A binder for ribosomal RNA large subunit methyltransferase H faces a mixed surface. Aromatic and aliphatic side chains lie among charged residues and exposed loop backbone, so covering the greasy parts risks taking water away from polar groups that then need new partners.

Target sequence: MKHRVCLVGRPSGWAKEAGAEFQKRIGRYAQIECVHLREEAKVEDELINQCERGWWSICLDPQGKSHTTEEWKNEWEKLERAGHTRLVWMIGGANGFSKGFRARCHAVRAMGPQTLSHDLALVVLLEQIYRLESWRAGHPYHRA

The starting design, a 67-residue helical minibinder: SLEEAQAEIEEALKSARGSDDAQWQALLDMAQFIQENFGSDSPEDDPEFEELAKWAFKRYLEIVENQ

In silico complex, binder last:
């Protein structure tokens, strides 16, 4: 698996540090990169560019479907069997994403019932990616 | 206070010793708690928010990885 995490905005120092701990762990099992984009009027166009060339796009938005860890595992298995091994995860800024942008993504998913700040959402997402990659690799971080 | 928030997170993280879903829910609850208590306006600029968040995620990892 190859993961690209696109954050609208610059992560704060604590979020960059905490995120780096998870990125290091993910890097044992998968490729991962984090990209931040300025919050500006054209940011959604720039995010679409991040999805080009066979990336499966996941928009993280409170209006999306919440998955249990088991549902995520099943979805990843289906994506991998279909040849989708490049995932782009997108975290919006203070204004969130437009309905039109969400409709253009392959999936729209929530991480709990409320909107987290972009720094909290970044670190929470990285833990979930690490948990799922640990599961794929048979590493004991995951719990059956 | 920061100390009170840390104590509440420590207590809540005792439930993070279970399944993947229990740990995931504990993490989400922790993140929501941090945001609700420190982050209503500009969470990224509040020094107490940053200190609590940095500690909390490190503490979460310590608990989950040492099971």
């Amino acid at each position: 698996m190859k993961h690209r995490v696109c954050l609208v905005g610059r992560p704060s120092g604590w979020a960059k540090e905490a995120g780096a701990e998870f990125q290091k762990r993910i890097g044992r099992y998968a490729q991962i990169e984090c990209v931040h984009l300025r919050e500006e009027a054209k940011v959604e166009d720039e995010l679409i560019n991040q999805c080009e060339r066979g990336w499966w796009s996941i928009c993280l938005d409170p209006q999306g479907k919440s998955h249990t860890t088991e549902e995520w595992k099943n979805e990843w298995e289906k994506l991998e069997r279909a040849g989708h091994t490049r995932l782009v995860w997108m975290i919006g800024g203070a204004n969130g994403f437009s309905k039109g942008f969400r409709a253009r993504c392959h999936a729209v998913r929530a991480m709990g019932p409320q909107t987290l700040s972009h720094d909290l959402a970044l670190v929470v997402l990285l833990e979930q990616i690490y948990r799922l990659e640990s599961w794929r690799a048979g590493h004991p971080y995951h719990r059956a | 206070s920061l100390e009170e928030a840390q104590a509440e997170i420590e207590e809540a993280l005792k439930s993070a010793r279970g399944s993947d879903d229990a740990q995931w829910q504990a993490l989400l609850d922790m993140a929501q708690f941090i945001q609700e208590n420190f982050g209503s306006d500009s969470p990224e600029d509040d020094p107490e928010f940053e200190e609590l968040a940095k500690w909390a995620f490190k503490r979460y990892l310590e608990i989950v990885e040492n099971q």

All structures and effects on binding described here are computed predictions, not measurements. Each step mutates the parent sequence, meaning the best binder so far, and only an improvement replaces it.

## Step 1

The first mutations are p.Leu27Met + p.Gln32Arg + p.Leu61Phe. In binder helix 2, Leu27 rests on target Val124 and Glu127, and Gln32 grazes target Gln114 and Leu116. In helix 3, Leu61 meets target Phe22 and Arg25.

The prediction gives reason to expect weaker binding. Met27 keeps the same partners, Arg32 settles against target Gln114, and Phe61 adds target Tyr130 and Tyr141. These contacts do not explain the loss.

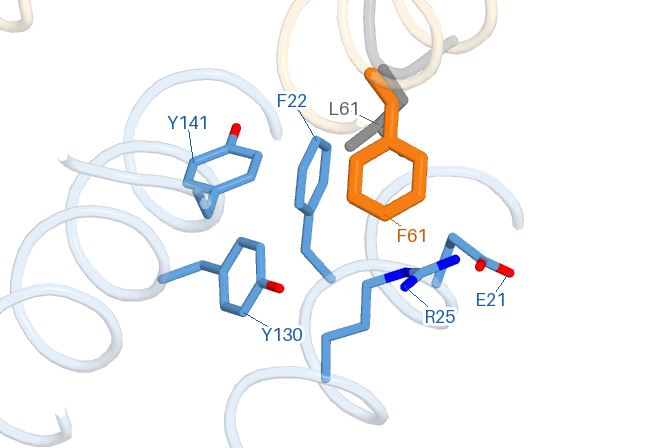
Binder p.Leu61Phe, with the old side chain gray, the new one orange, and target residues including Phe22, Arg25 and Tyr141 blue. The close-ups each come from a single predicted structure, whose polar contacts are dashed; some don't hold up in repeat predictions, and the text doesn't count them.

## Step 2

In helix 3, p.Glu50Ala + p.Lys54Leu + p.Asn66Ser replaces two charged residues lying against target Trp14, with Lys54 also salt-bridging target Glu17. Asn66 has no lasting contact.

The prediction: a better binder, which becomes the parent sequence. Ala50 stays on target Trp14, Leu54 covers target Glu17 and Ala18, and Ser66 remains unengaged. Binder Phe57 also gains target Phe22. Nonpolar side chains plausibly suit this patch because they cost less to dehydrate, though no single mutation can take the credit.

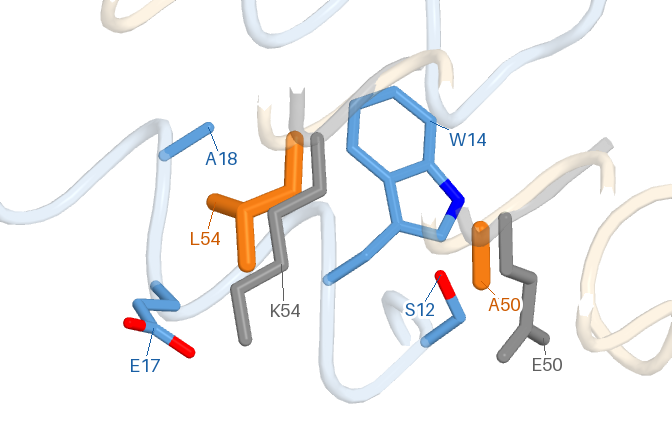
Binder p.Glu50Ala + p.Lys54Leu beside target Trp14, Glu17 and Ala18.

## Step 3

Helix 2 receives p.Gln23Trp + p.Leu28Phe + p.Ala31Asn. Gln23 hydrogen-bonds to target Arg131, while Leu28 and Ala31 touch target Met111 and Leu116, respectively.

This variant is modelled to associate far less readily. Trp23 meets Arg131 without the hydrogen bond, Phe28 shifts along the target loop, and Asn31 meets target Leu120. Losing that bond and placing an amide against leucine may both hurt.

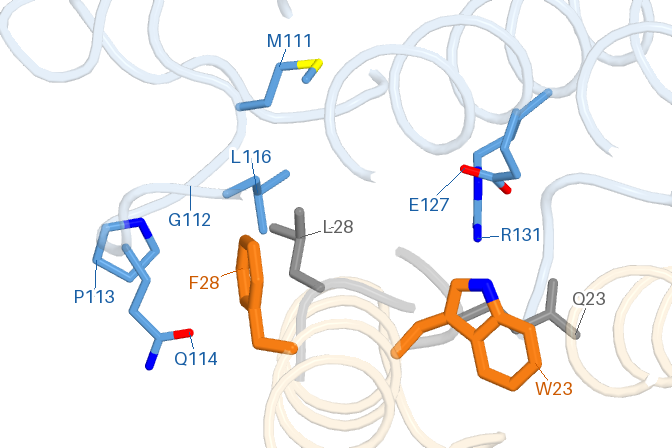
Binder p.Gln23Trp + p.Leu28Phe with target Met111, Leu116 and Arg131.

## Step 4

With p.Asp21Ser + p.Gln67His, helix 2 gives up an aspartate hydrogen-bonded to target Thr69, and the tail a glutamine that brushes target Ala144.

The pair is worth a look because predicted binding hardly moves. Ser21 only skims Thr69, and His67 skims target Arg143, suggesting that the aspartate's hydrogen bonds are dispensable.

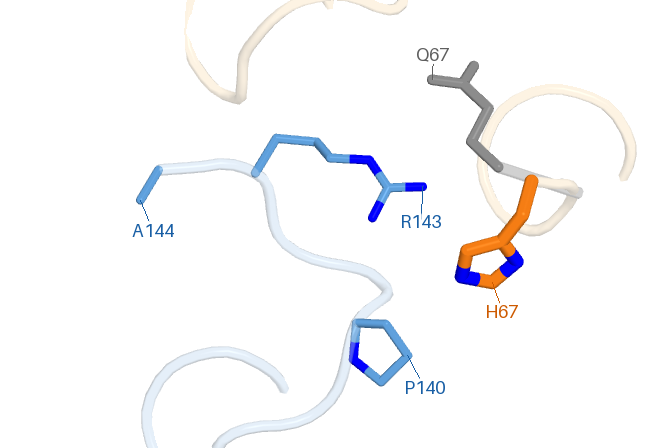
Binder p.Gln67His near target Pro140, Arg143 and Ala144.

## Step 5

Next comes p.Trp24Leu + p.Leu28Phe + p.Gln35Asp in helix 2. Trp24 contacts target Met111, Val124 and Gln128, and Leu28 shares Met111. Gln35 hydrogen-bonds to the target backbone at Thr115 and Ser117.

The predicted effect is weaker binding. Leu24 makes only glancing contacts, while Phe28 reaches target Val124. Asp35 bonds to Ser117 but loses Thr115, perhaps because it is shorter and lacks glutamine's side-chain hydrogen-bond donor.

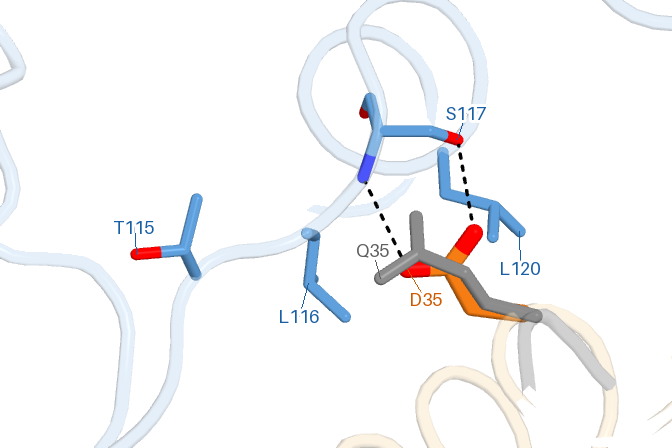
Binder p.Gln35Asp beside target Thr115, Leu116 and Ser117.

## Step 6

The set p.Leu27Ile + p.Gln35Val + p.Leu54Ile replaces that same loop-bonding glutamine and two leucines, one on target Val124 and Glu127, the other on target Glu17 and Ala18.

Introducing it is predicted to lower binding sharply. Val35 cannot make the loop hydrogen bonds, Ile27 loses Val124, and Ile54 trades Ala18 for target Trp14. All three newcomers also branch at the beta carbon, which may sit poorly in these helices.

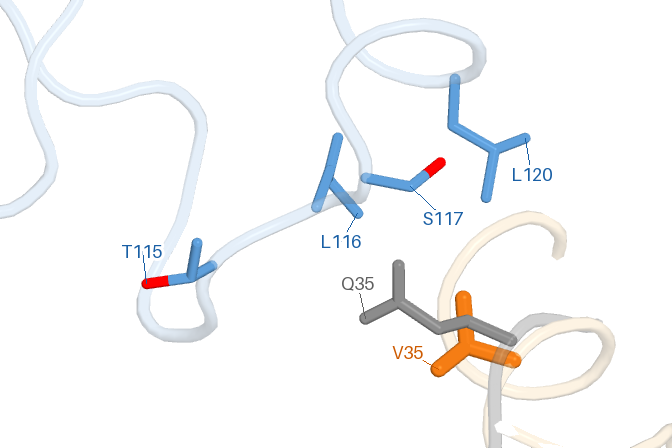
Binder p.Gln35Val with target Thr115, Ser117 and Leu120.

## Step 7

In p.Ala50Ile + p.Leu54Asn, the outgoing helix 3 residues cover target Trp14, Glu17 and Ala18.

Binding is predicted to weaken. Ile50 keeps Trp14, but Asn54 merely brushes it, and binder Lys58 loses its salt bridge to Glu17. A short polar side chain probably covers this patch less well than leucine.

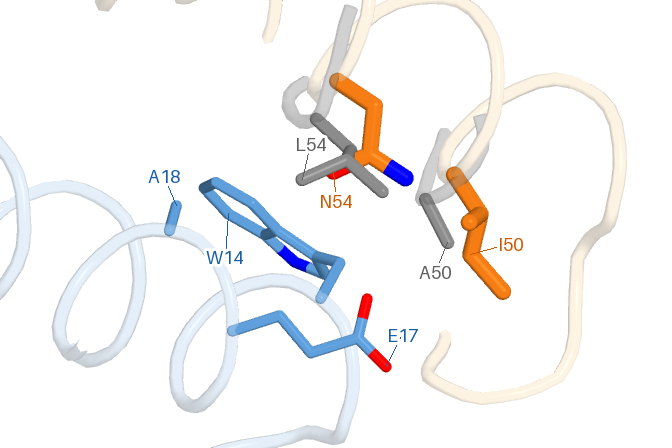
Binder p.Ala50Ile + p.Leu54Asn near target Trp14, Glu17 and Ala18.

## Step 8

Here the mutations are p.Asp20Tyr + p.Ala53Tyr + p.Val64Leu. Asp20, in helix 2, forms salt bridges with target Lys73 and Arg131. In helix 3, Ala53 touches target Trp14, and Val64 target Tyr141.

The computed result: a much worse binder. Tyr20 loses the salt bridges, Tyr53 adds target Leu120, and Leu64 keeps its partner. Binder Leu28 and Ala31 lose their loop contacts, hinting that the added bulk shifts the binder.

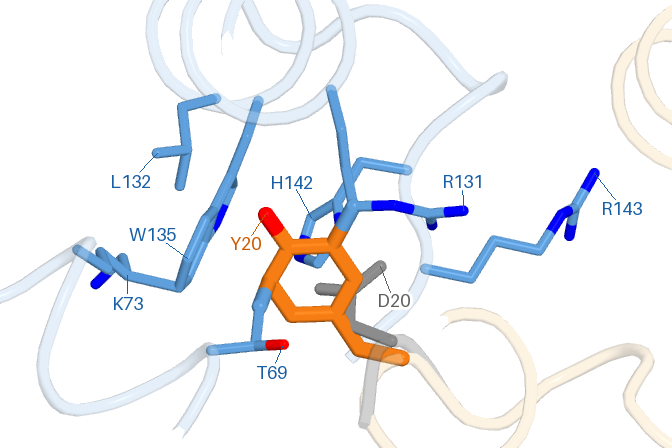
Binder p.Asp20Tyr among target Thr69, Lys73, Arg131 and His142.

## Step 9

Helix 2 now takes p.Asp21Asn + p.Trp24His + p.Leu28Phe. Asp21 bonds to target Thr69, Trp24 lies against target Met111, Val124 and Gln128, and Leu28 also touches Met111.

The variant is predicted to associate about as readily as the parent sequence. Asn21 keeps a bond to Thr69, His24 hydrogen-bonds to target Glu127 and Gln128, and Phe28 meets target Gly112, Pro113 and Leu116. New polar bonds may offset lost packing. Phe28 appears tolerable, so it need not explain steps 3 and 5.

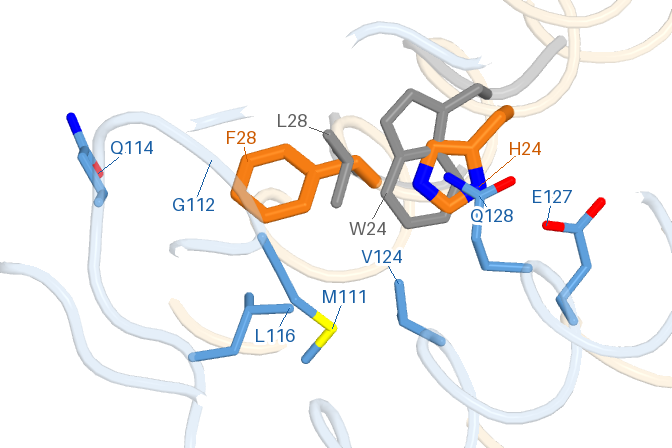
Binder p.Trp24His + p.Leu28Phe with target Met111, Glu127 and Gln128.

## Step 10

Helix 3 receives p.Ala53Leu + p.Leu54Phe + p.Tyr60Trp. Ala53 sits on target Trp14, Leu54 on target Glu17 and Ala18, and Tyr60 hydrogen-bonds to target Glu127 and Arg131.

This set deserves attention because it severely impairs predicted binding. No reliable bound arrangement emerges, so new contacts cannot be read. Enlarging all three side chains may overcrowd the interface.

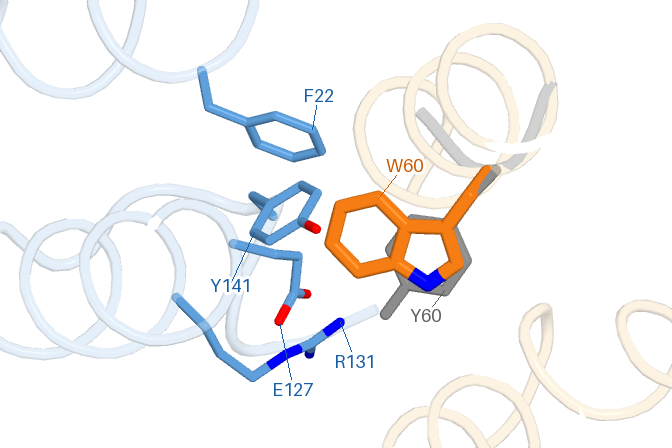
Binder p.Tyr60Trp, laid onto the parent sequence's pose, near target Glu127 and Arg131.

## Step 11

In p.Ala53Glu + p.Phe57Trp + p.Tyr60Glu, the same alanine and tyrosine change along with Phe57, which nestles among target Trp14, Phe22, Leu120, Val123 and Val124.

Binding is expected to become far weaker. Glu53 puts a charge against Trp14, Trp57 loses that ring, and Glu60 faces target Glu127. Charge repulsion and the loss of tyrosine's hydrogen bonds are plausible contributors.

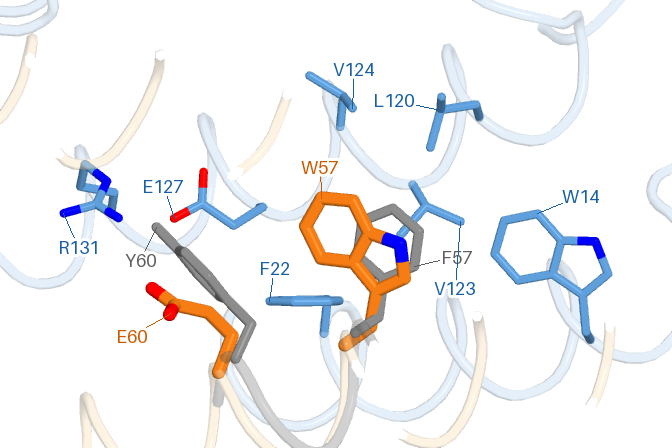
Binder p.Phe57Trp + p.Tyr60Glu with target Trp14, Phe22, Val124 and Glu127.

## Step 12

The pair p.Glu44Leu + p.Phe49Tyr alters a loop glutamate beside target Ser12 and Asp119, and a helix 3 ring on target Trp14 and Leu120.

Introducing it leaves predicted binding about intact. Leu44 scarcely reaches the target, and Tyr49 keeps only Trp14. Relief of repulsion from Asp119 may balance the lost packing.

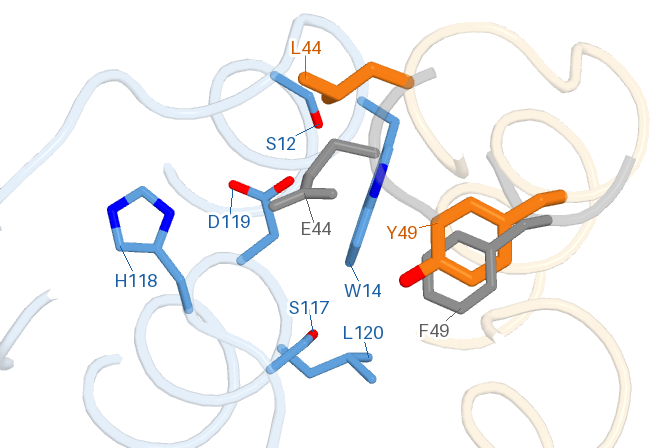
Binder p.Glu44Leu + p.Phe49Tyr near target Trp14, Asp119 and Leu120.

## Step 13

Next is p.Ala5Lys + p.Asp20Gly. Ala5, in helix 1, has no stable target partner. Asp20 touches target Thr69 and His142 and salt-bridges target Lys73 and Arg131.

The prediction gives reason to expect stronger binding, and this becomes the parent sequence. Lys5 stays unengaged, while Gly20 only grazes target Arg131, His142 and Ala144. The contacts do not explain the gain. Glycine might ease crowding or a dehydration cost, but an indirect effect of Lys5 cannot be excluded.

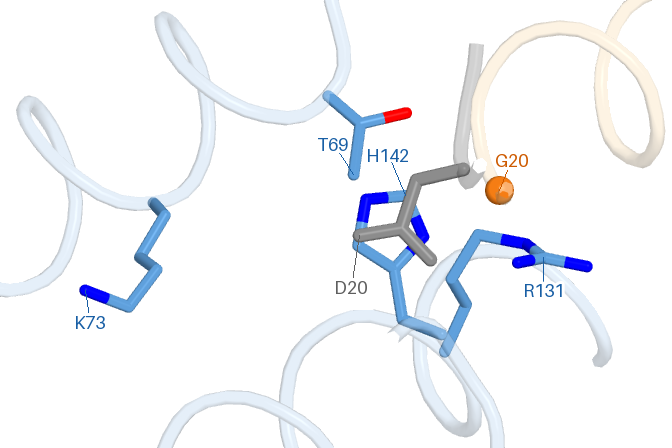
Binder p.Asp20Gly beside target Thr69, Lys73, Arg131 and His142.

## Step 14

The set p.Gly20Gln + p.Pro43Val + p.Leu61Arg changes that lightly touching glycine, a loop proline without steady contacts, and the leucine on target Phe22, Arg25 and Tyr141.

The computed result: a worse binder. Gln20 gains hydrogen bonds to target Arg131 and His142, Val43 finds no partner, and Arg61 brings positive charge near Arg25. Repulsion, renewed bulk at binder position 20 or a looser loop could each contribute.

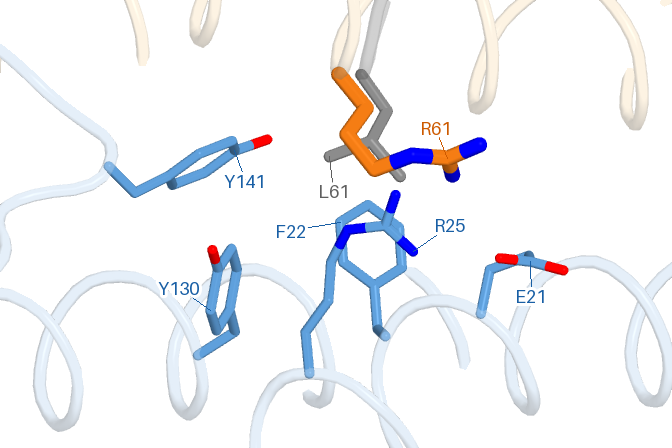
Binder p.Leu61Arg among target Glu21, Phe22, Arg25 and Tyr141.

## Step 15

In p.Asp21Glu + p.Leu61Arg, the leucine on target Phe22, Arg25 and Tyr141 changes alongside Asp21, which now just brushes target Thr69 and His142.

The modelled variant associates about as readily as the parent sequence. Glu21 of the binder hydrogen-bonds to Thr69, while Arg61 again neighbors Arg25. Either this arginine costs little or the new bonds compensate.

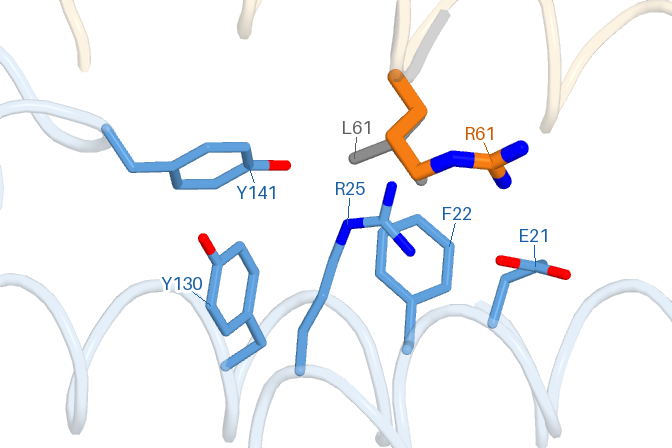
Binder p.Leu61Arg beside target Phe22, Arg25 and Tyr130.

## Step 16

The mutations p.Ile34Leu + p.Glu44Arg affect helix 2 and the following loop, at positions currently without consistent target contacts.

The pair is instructive because computed binding scarcely changes. Leu34 grazes target Leu120, while Arg44 salt-bridges target Asp119 and hydrogen-bonds to target Arg10 and His118. Immobilizing and dehydrating a flexible arginine may cost what those bonds return.

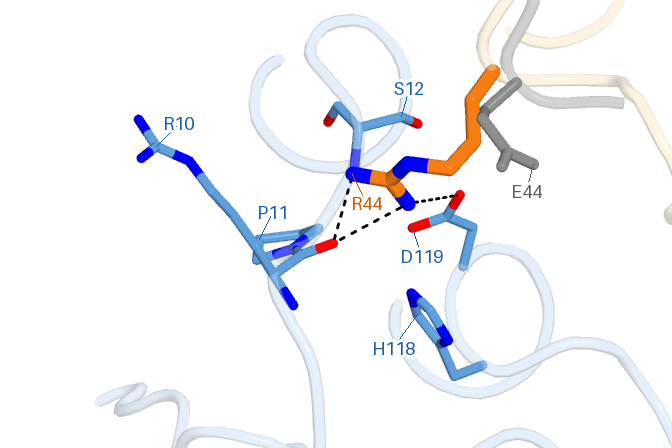
Binder p.Glu44Arg near target Arg10, His118 and Asp119.

## Step 17

With p.Trp24Phe + p.Glu65Leu, helix 2 changes its ring on target Val124 and Gln128, and helix 3 changes a glutamate that salt-bridges target Arg25 and touches target Tyr141.

Binding is expected to be neither stronger nor weaker. Phe24 keeps both partners, and Leu65 keeps only Tyr141. A smaller ring apparently suffices, and the salt bridge seems optional.

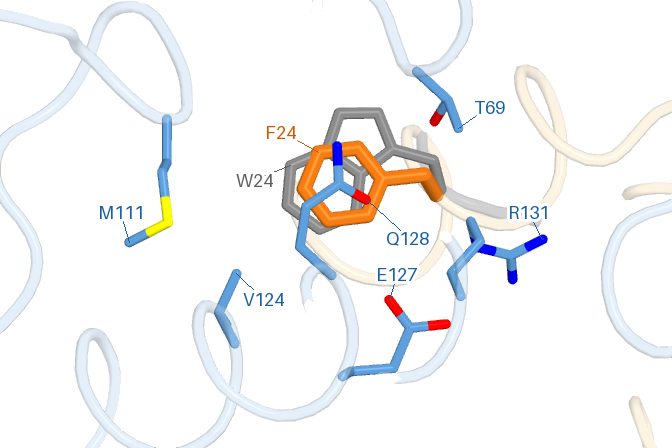
Binder p.Trp24Phe with target Met111, Val124 and Gln128.

## Step 18

Helix 3 takes p.Leu54Phe + p.Tyr60Lys + p.Leu61Gly. Leu54 covers target Glu17 and Ala18, Tyr60 bonds to target Glu127 and Arg131, and Leu61 meets target Phe22, Arg25 and Tyr141.

Introducing these is predicted to lower binding greatly. Phe54 trades Ala18 for target Trp14, Lys60 pairs with Glu127 but approaches the like-charged Arg131, and Gly61 holds no contact. Lost packing, repulsion and glycine's weak helix preference may all contribute.

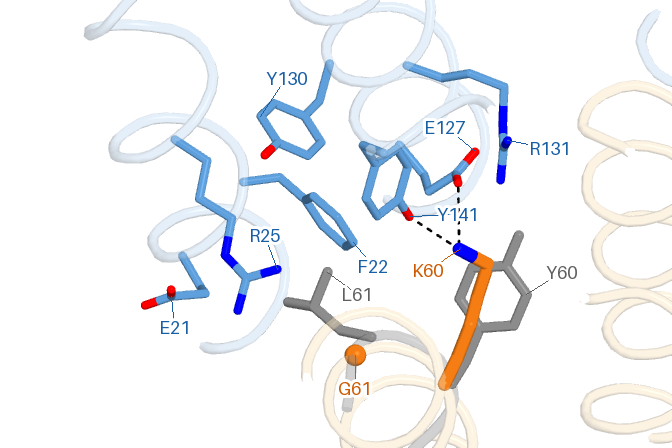
Binder p.Tyr60Lys + p.Leu61Gly near target Phe22, Arg25, Glu127 and Arg131.

## The design and its interface

The best design overall carries p.Ala5Lys + p.Asp20Gly + p.Glu50Ala + p.Lys54Leu + p.Asn66Ser, from steps 2 and 13. It is predicted to bind better than the start, with a confidently modelled interface.

Its sequence: SLEEKQAEIEEALKSARGSGDAQWQALLDMAQFIQENFGSDSPEDDPEFAELALWAFKRYLEIVESQ

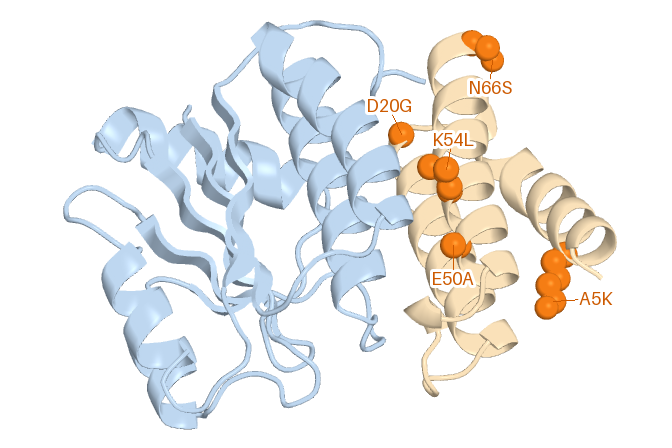
The whole final complex, with the target pale blue, the binder pale orange, and side chains that differ from the start as orange spheres.

The predictions favor a closely fitted nonpolar face with a few well-placed polar groups, although mutations always come in sets, so each preference is an inference. On binder helix 3, Phe49, Ala50 and Ala53 cover target Trp14, Leu54 lies over target Glu17 and Ala18, Phe57 meets target Leu120, Val123 and Val124, and Leu61 covers target Phe22. On helix 2, Leu27 and Ala31 extend this face, and position 24 accepts several aromatic rings. The favored polar anchors are neutral: Gln35 for the target loop's backbone, Tyr60 for target Glu127 and Arg131, and Gln23 for that same arginine. Glycine is favored at binder position 20, at least alongside Lys5.

The predictions argue against bulk or charge at binder position 53, against replacing Gln35 or Tyr60, and against exchanging Leu27 or Leu54 for differently shaped side chains. Extra hydrogen bonds or salt bridges at the rim, as at binder positions 21 and 44, bring no clear predicted gain.